# Redesigning a nanobody against a Fusarium Impact domain protein

The starting design is a 126-residue nanobody, and modelling finds no reliable way to seat it on its target, an Impact N-terminal domain-containing protein from Fusarium. Every structure and verdict here comes from computation, not from a binding measurement.

Target sequence, possibly a single domain: MSAKRAVQSVLSKPSQPPSWTASKRITEFVAHVAPVTSPSQASSYVESLLESDKRIRNATHNITAWRVRAEGIEHQQFNDDGESGAGSRLLQLMQSMELWDSMVVVTRWYGGAPLGSKRFRLITAVASDAFARAGMVGDKKEEKAKGKKKK

Starting nanobody: QVQLVESGGGLVQAGGSLRLSCAVSGRTPLKYDMGWFRQAPGKEREFVATISYNGDRTLYADSVKGRFTISRDTAKNMVFLQMNSLKIEDTALYYCAVALWFTAGGNVRPSDYDYWGQGTQVTVSS

This is the structural model for those sequences.
């Protein structure tokens, strides 16, 4: 993945944007996904996304989750950005897909009418769509063949 | 760019109280959690307290529970540490910090924090 090799470059050159892949927009929700290989890169990438688009920057929520794995060390974290419970649900989605070295940002503009639990289905739907469009299939198929995780 | 400035440190007698303040300026990409850490000479930075972006979750180091209270004023972008019943061993340089990310065990490690203040000295005398 080019993001893994570019991580050190991005960290030493903070204005470098990632290669985001966006979901189909569903009403007031859209997701962006990108490869990422470190916690500091994840911070830099969300900042870059917001700088690139005023509408995203001014959104009500930019819910973020990421999972990175390097040298046997696993980091997985989220930020709800004010949408309680949403970041952990994105992390759970990524866990169920066995996605590593990737991040998702789900942007929501508050639409007025309360959605209740329906909002979590929409958040999951746009995130899943973005991962699919990016060709980010889980390592589930590949990792099960590797044997390292089966030990 | 985020800047944090601590204030309110000083010299205080054991048993006394101080209130630390931390002003946060600049733009953060996401809503963030805040923490207080401290470092005594010759020791590593240690966790003191953390508070969520809306104030609904707090966590304290065992050594300060019941004596210290963290709070925040989100409208003013400020976080506070009320320190009561101060002890000589509370003497340290106190830092506020911002965390953009949640960890499963809580944000108790310095590595969980992305932005740091310069620190304010608290000295407790007998």
């Amino acid at each position: 993945m080019s993001a893994k090799r570019a991580v050190q470059s991005v960290l030493s050159k903070p204005s470098q944007p990632p290669s985001w892949t966006a979901s189909k927009r569903i009403t007031e929700f859209v997701a962006h996904v990108a490869p990422v290989t470190s916690p500091s890169q994840a911070s830099s990438y969300v900042e870059s996304l917001l700088e690139s688009d005023k509408r995203i920057r001014n959104a009500t929520h930019n819910i973020t989750a990421w999972r990175v794995r390097a040298e046997g060390i696993e980091h997985q974290q989220f930020n709800d950005d004010g949408e309680s419970g949403a970041g952990s649900r994105l992390l759970q989605l990524m866990q169920s897909m066995e996605l590593w070295d990737s991040m998702v940002v789900v942007t929501r503009w508050y639409g007025g009418a309360p959605l209740g639990s329906k909002r979590f289905r929409l958040i999951t739907a746009v995130a899943s769509d973005a991962f699919a469009r990016a060709g980010m299939v889980g390592d589930k198929k590949e990792e099960k063949a590797k044997g390292k995780k089966k030990k | 760019q985020v800047q944090l400035v601590e204030s309110g440190g000083g010299l205080v007698q054991a048993g006394g109280s101080l209130r630390l303040s931390c002003a946060v300026s600049g733009r953060t990409p996401l809503k963030y959690d805040m923490g207080w850490f401290r470092q005594a000479p010759g020791k590593e930075r240690e966790f003191v307290a953390t508070i969520s972006y809306n104030g609904d979750r707090t966590l304290y180091a065992d050594s300060v529970k019941g004596r210290f209270t963290i709070s925040r004023d989100t409208a003013k972008n400020m976080v506070f540490l009320q320190m009561n019943s101060l002890k000589i061993e509370d003497t340290a340089l106190y830092y506020c910090a911002v965390a953009l990310w949640f960890t499963a065990g809580g944000n108790v490690r310095p590595s969980d924090y992305d932005y740091w203040g310069q620190g304010t000295q608290v000295t407790v005398s007998s």

Residues are numbered sequentially along each chain, not by an antibody scheme. Replacements are always in the nanobody, whose binding loops are CDR1, CDR2 and CDR3. Each design is built on and compared with the baseline, the best design so far.

1. Say we put Y53R into CDR2, where Tyr53 has no established target partner. Gain, loss, or no real change in binding? Prediction: loss. Trading an aromatic ring for a flexible positive side chain leaves the nanobody without a dependable pose, so contacts cannot explain the drop. The starting design remains the baseline.

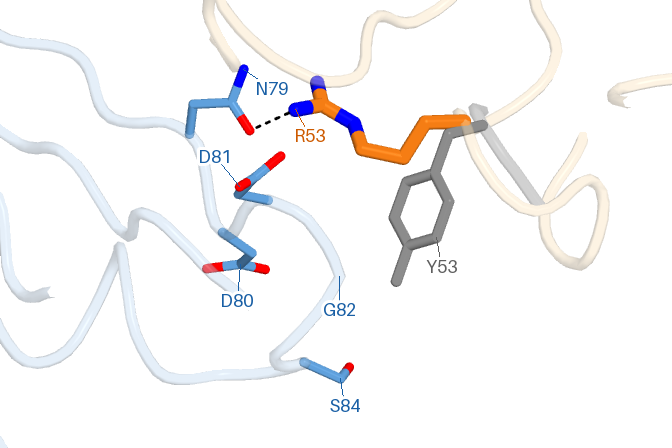
Y53R is shown near the target's Asn79, Asp81 and Ser84, with the old side chain gray, the new one orange and target residues blue. The close-ups each come from a single predicted structure, whose polar contacts are dashed; a bond that most other predictions lack is treated as absent in the text.

2. Neither Lys31 in CDR1 nor Leu100 in CDR3 has known contacts yet. What do K31R and L100P do to binding? Prediction: they impair it. The placement stays uncertain. Arginine preserves the charge, while proline restricts the backbone and removes its amide hydrogen, but their effects cannot be separated.

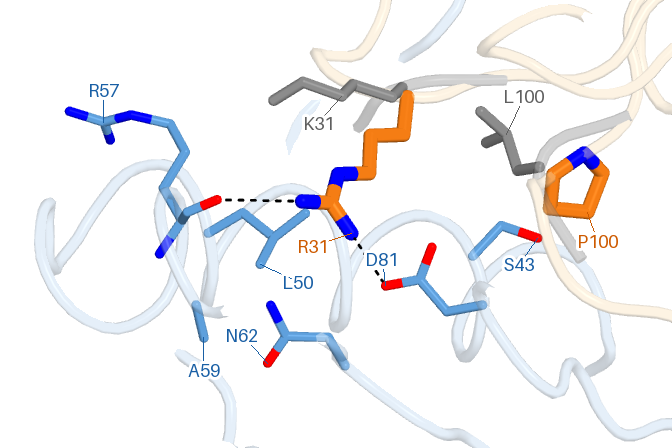
K31R and L100P are shown with the target's Ser43, Asn62 and Asp81, the old binder laid onto the new pose.

3. In which direction do W101R and D114S, at two CDR3 positions with no defined partners, push binding? Prediction: downward. The pair removes a large ring and makes the loop more positive. No trustworthy complex emerges to show which change matters.

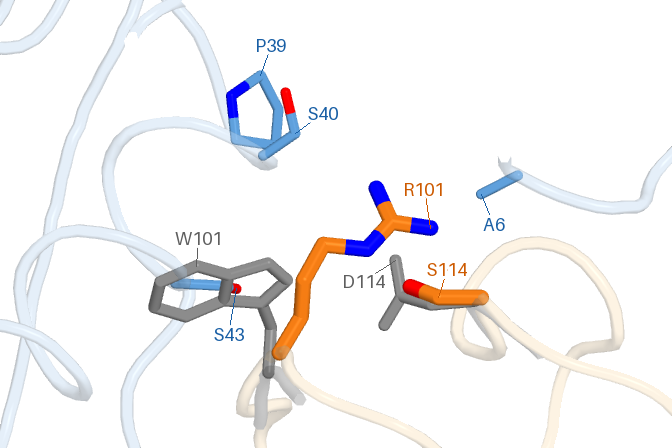
W101R and D114S are shown with the target's Ala6, Pro39 and Ser43, the old binder laid onto the new pose.

4. Suppose we make L30D in CDR1 and D112I in CDR3, again with no contacts to go on. Gain, loss, or no real change? Prediction: loss. One loop swaps a hydrophobic residue for an acid and the other does the reverse. The docking remains unresolved, and so does the cause.

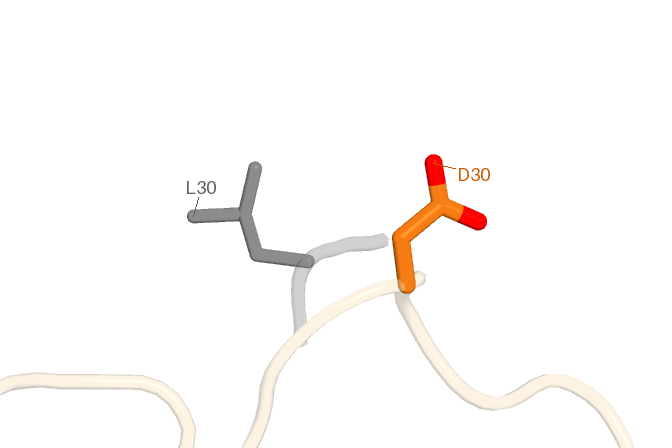
L30D is shown with the old binder laid onto the new pose and no target residue close enough to draw.

5. Briefly, how do F102D and Y115L affect binding, when neither CDR3 ring has a known partner? Prediction: they impair it. Removing both aromatics still gives no settled pose, and neither replacement can be singled out.

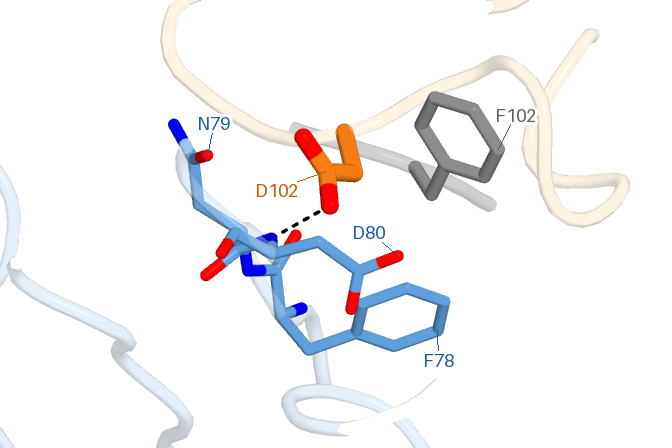
F102D is shown beside the target's Phe78, Asn79 and Asp80.

6. Which way does binding move with L30A and K31A, which trim two CDR1 neighbours whose contacts are still unknown? Prediction: downward. The longer side chains may offer something useful, though there is no credible pose to confirm it. The baseline is still the starting design.

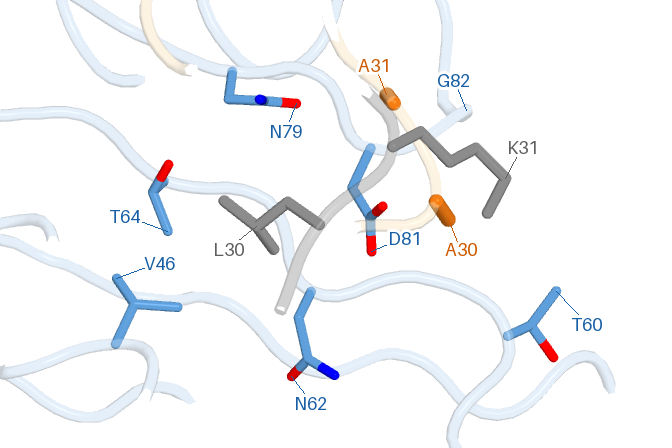
L30A and K31A are shown near the target's Val46, Asn62, Asn79 and Asp81.

7. Say we introduce R27D and P29H into CDR1, where neither old residue has an established contact. Gain, loss, or no real change? Prediction: gain. A credible pose now appears. His29 rests against the target's helical Glu47 and Glu51, while Asp27 makes no lasting contact. Losing the rigid proline may let the loop fit, although the two replacements are not tested separately. This pair becomes the baseline.

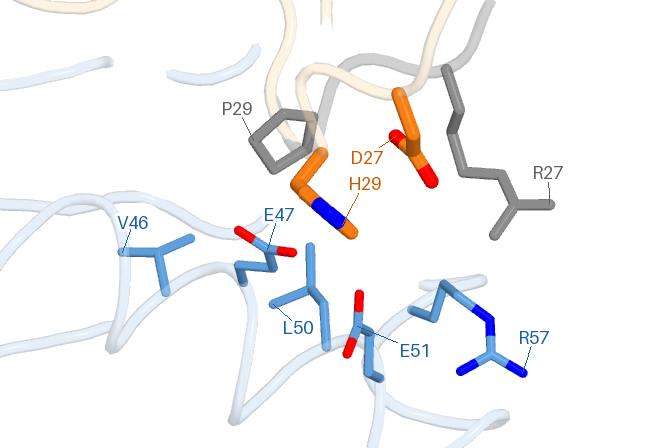
R27D and P29H are shown near the target's Glu47, Leu50 and Glu51.

8. Leu30 in CDR1 now nestles against the target's Val46, Asn79 and Asp81. What does L30R do to binding? Prediction: it impairs it. The pose becomes uncertain again. Arginine might seem a natural partner for the target's Asp81, but this baseline apparently does not accommodate it. Leucine stays.

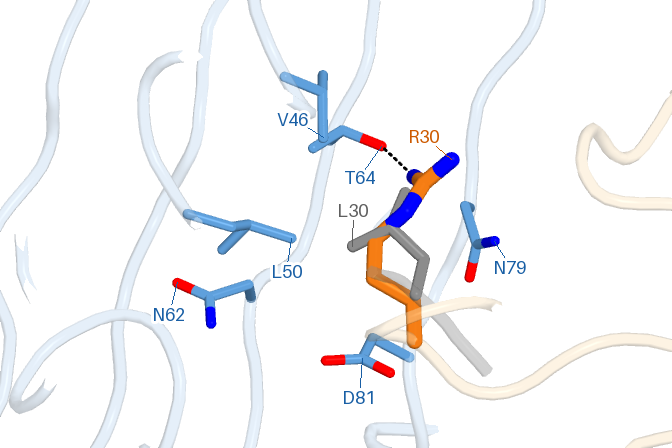
L30R is shown among the target's Val46, Asn62, Asn79 and Asp81.

9. Phe102 in CDR3 lies against the target's Phe78 and Asn79 and shares a backbone-to-backbone hydrogen bond with Phe78. In which direction does F102Q push binding? Prediction: upward. Gln102 keeps that bond and the packing with Phe78, and adds a hydrogen bond to the backbone of the target's Asp80. The pose shifts, bringing in CDR2: Asn54 hydrogen-bonds to the target's Gly82 backbone and Ser84, and Asp56 also bonds to Ser84. Glutamine's amide can donate a hydrogen bond where a phenyl ring cannot, which may favor this seating. F102Q joins the baseline.

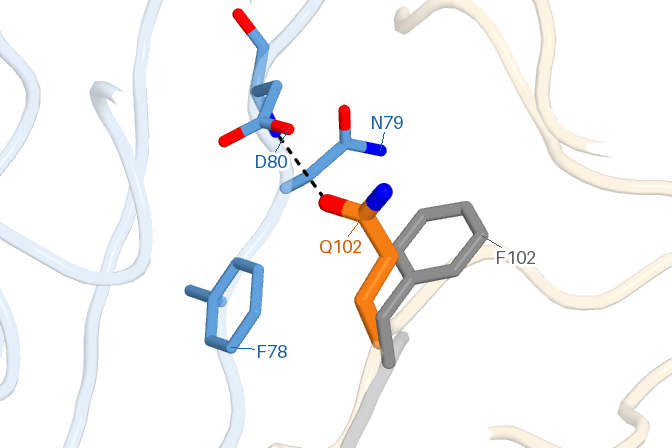
F102Q is shown beside the target's Phe78, Asn79 and Asp80.

10. Ala104 in CDR3 only grazes the target's Phe78. Suppose we make A104E: gain, loss, or no real change? Prediction: gain. Glu104 reaches a target helix, leaning on Leu91 and hydrogen-bonding to Gln95. It probably helps by spanning a gap that alanine cannot, with methylene groups for packing and a carboxylate to accept the bond. A104E is carried forward.

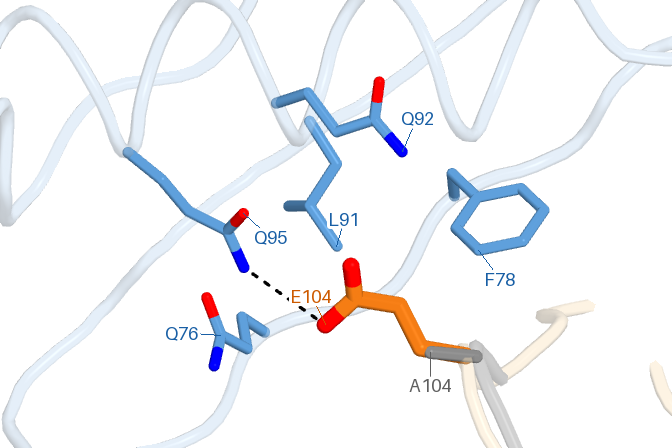
A104E is shown with the target's Phe78, Leu91 and Gln95.

11. Tyr115, at the end of CDR3, has no persistent contact with the target. How does Y115R affect binding? Prediction: it impairs it. Arg115 merely brushes the target's Val10, and the bond from Glu104 to the target's Gln95 disappears. The tyrosine may help support the shape of CDR3, so it stays.

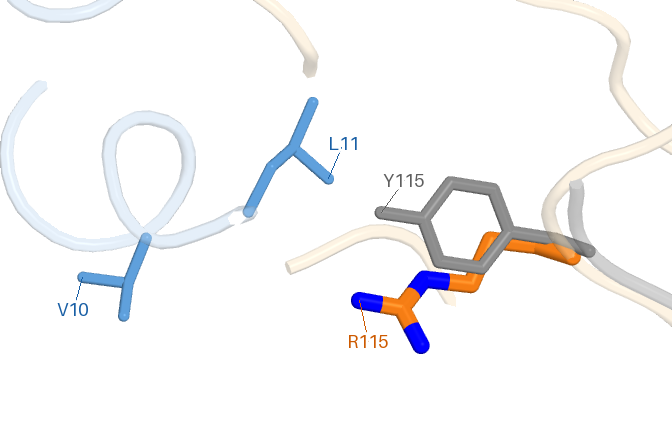
Y115R is shown near the target's Val10 and Leu11.

12. Gly26 in CDR1 stays clear of the target, while Leu100 in CDR3 hydrogen-bonds through its backbone to the target's Asn79. Which way do G26N and L100T push binding? Prediction: downward. Asn26 finds no partner, and Thr100 keeps the backbone bond. His29 gains contacts with the target's Glu47, Leu50 and Arg57, but Leu30 leaves the target's Asn62 and Asp81, and Asn54 loses its bond to the target's Ser84. Either replacement could be reshaping the loops, and neither is kept.

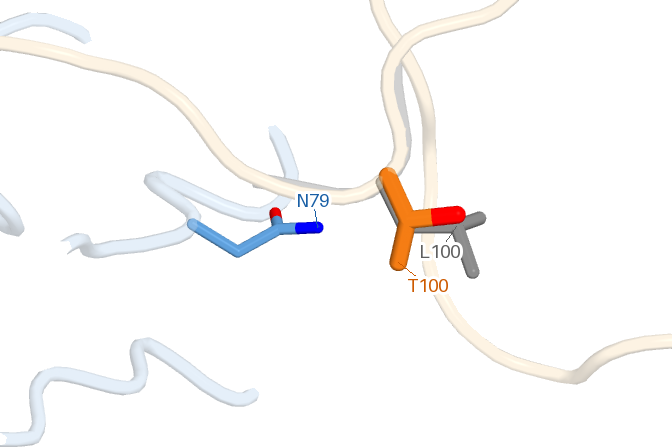
L100T is shown beside the target's Asn79.

13. Asp56 in CDR2 hydrogen-bonds to the target's Ser84. Say we make D56M: gain, loss, or no real change? Prediction: a large loss. Met56 holds no contact, Asn54 lets go of the target's Gly82, and Leu30 loses the target's Asn62. Methionine is a poor substitute for a carboxylate as a hydrogen-bond acceptor, and the aspartate's bond probably steadies CDR2 against this target loop. Asp56 stays.

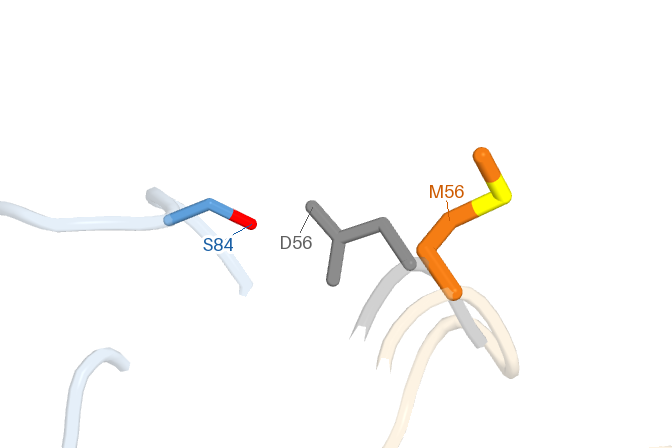
D56M is shown near the target's Ser84.

14. In this baseline, Leu30 touches the target's Val46, Asn62, Asn79 and Asp81. What does L30T do to binding? Prediction: it impairs it. Thr30 only skims Val46, Asn79 and Asp81. Trp101 trades the target's Val46 for Ala42, and Gln102 gains packing with the target's Asp80, while His29 loses the target's Glu51. Threonine seems too short to fill the space, so leucine remains.

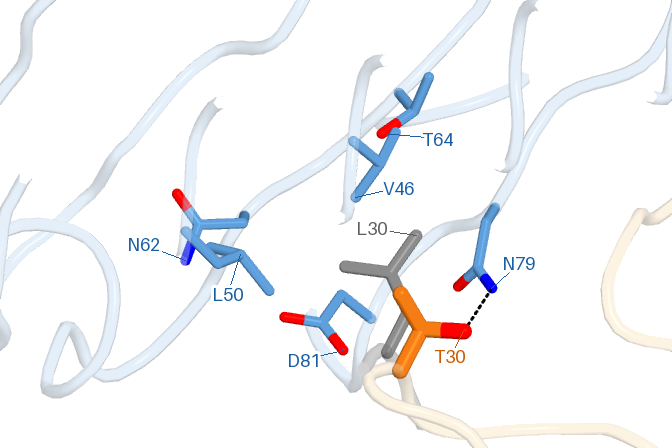
L30T is shown among the target's Val46, Asn62, Asn79 and Asp81.

15. Trp101 in CDR3 hydrogen-bonds to the target's Ser43 and lies between its helical Val46 and the strand residues Thr64, Trp66, Gln77, Phe78 and Asn79. In which direction does W101I push binding? Prediction: sharply downward. The nanobody no longer has a dependable pose. Isoleucine is hydrophobic too, but it lacks the broad ring and the NH donor that likely make tryptophan the anchor. The baseline is unchanged.

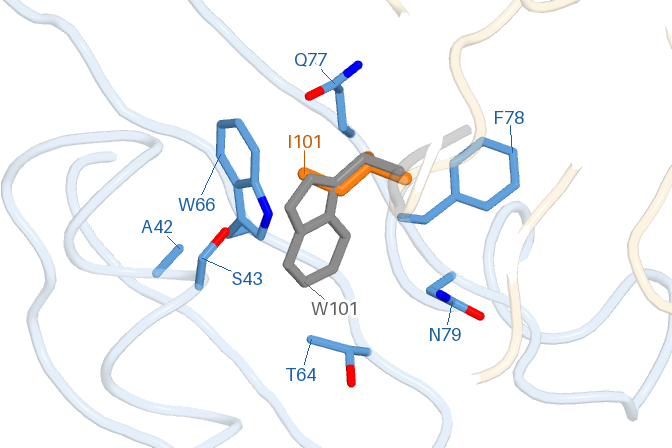
W101I is shown with the target's Ser43, Trp66 and Phe78, the variant laid onto the earlier design's pose.

16. Asp27 has no steady partner, while His29 hydrogen-bonds to the target's Glu47 and rests on it and Glu51. Suppose we make D27R and H29S in CDR1: gain, loss, or no real change? Prediction: gain. The restored Arg27 stays off the target, and Ser29 only lightly meets the target's Glu47 and Leu50. These sparser contacts do not explain the result. They do suggest that design 7 needed neither aspartate nor histidine specifically, and perhaps benefited from losing proline. Both replacements enter the baseline.

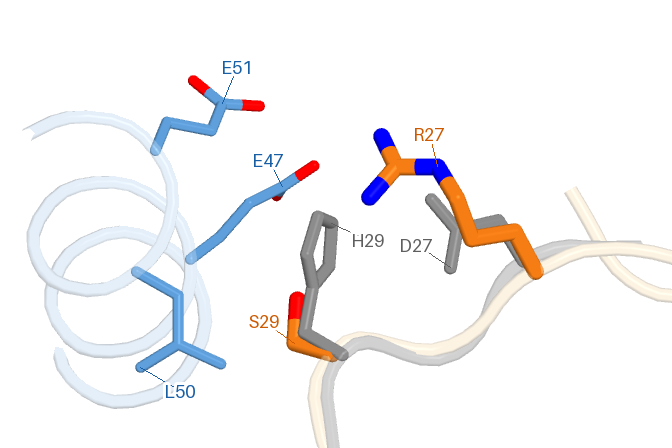
D27R and H29S are shown near the target's Glu47, Leu50 and Glu51.

17. Leu30 still sits against the target's Val46, Asn79 and Asp81. How does L30R affect binding on this baseline? Prediction: no real effect. Arg30 keeps the same partners. Ser29 gains a hydrogen bond to the target's Glu47, Gln102 packs against the target's Asp80, and Thr103 switches from packing to hydrogen bonding with the target's Gln77. Arginine's long stem can plausibly stand in for leucine now that the surrounding interface has changed, unlike in design 8. With no advantage, it is not adopted.

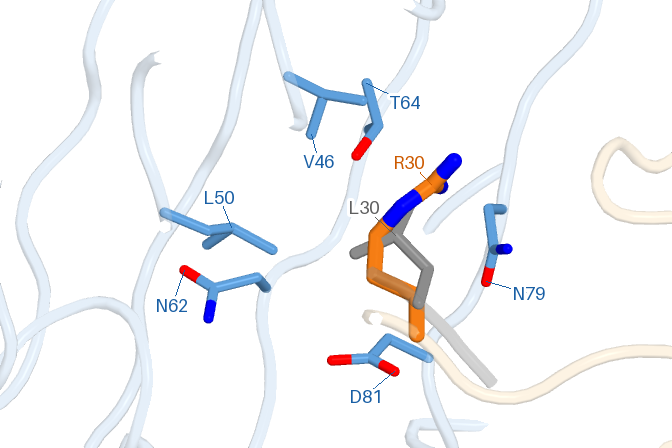
L30R is shown among the target's Val46, Leu50, Asn79 and Asp81.

18. Leu30 covers that same patch, and Trp101 bonds to the target's Ser43 while bridging its helix and strands. Which way do L30Y and W101D push binding? Prediction: steeply downward. No reliable pose survives. Design 15 makes the missing tryptophan a likely cause, since a small acid would fill this site poorly, but the bulkier Tyr30 may also contribute. Neither is kept.

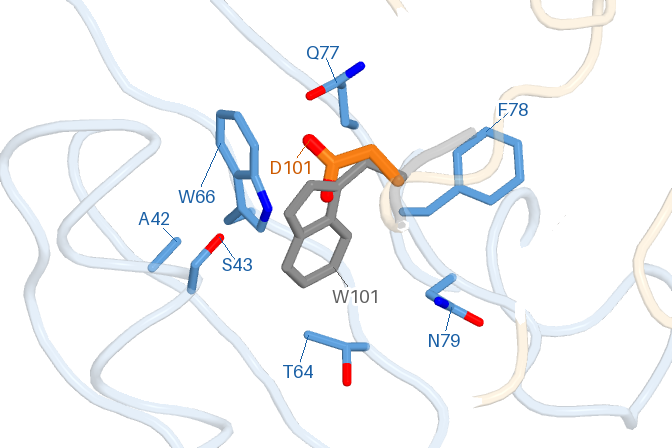
W101D is shown with the target's Ser43, Trp66 and Phe78, the variant laid onto the earlier design's pose.

The best overall is design 16, which differs from the start by P29S, F102Q and A104E. It is predicted to bind far better than the starting nanobody, with a confidently modelled interface.

Final nanobody: QVQLVESGGGLVQAGGSLRLSCAVSGRTSLKYDMGWFRQAPGKEREFVATISYNGDRTLYADSVKGRFTISRDTAKNMVFLQMNSLKIEDTALYYCAVALWQTEGGNVRPSDYDYWGQGTQVTVSS

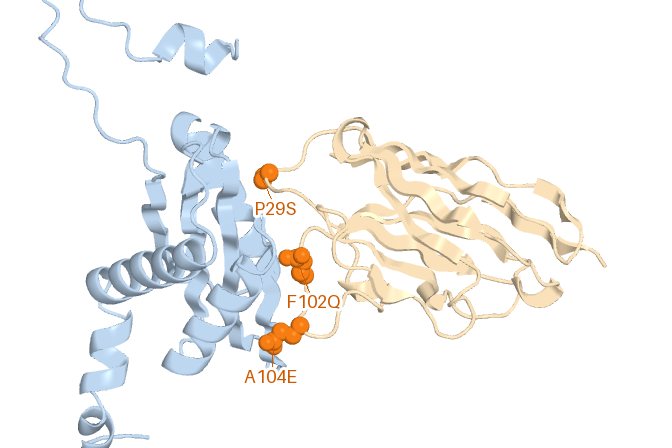
The final complex is shown with the target pale blue, the binder pale orange and the side chains that differ from the start as orange spheres.

So what does this target want? In CDR3, the predictions favor tryptophan at 101, set between the target's Ser43–Val46 helix and its strands. Around it, the Leu100 backbone bonds to the target's Asn79, Gln102 pairs with the target's Phe78 backbone and donates a bond to that of Asp80, and Thr103 rests on the target's Gln77. Position 104 does better with a long polar side chain, glutamate here, reaching the target's Leu91 and Gln95.

In CDR1, the predictions favor serine at 29, alongside Arg27, and a side chain at 30 long enough to cover the target's Val46, Asn79 and Asp81. Leucine serves there, while arginine is tolerated only in the later setting. Lys31 supplies a positive charge for a salt bridge with the target's Asp81. In CDR2, the short polar Asn54 and Asp56 hold the target's loop at Gly82 and Ser84.

The predictions argue most strongly against replacing Trp101 with a smaller residue or Asp56 with a hydrophobic one. They also disfavor shortening Leu30 and putting arginine at 115, where the tyrosine seems to matter without touching the target.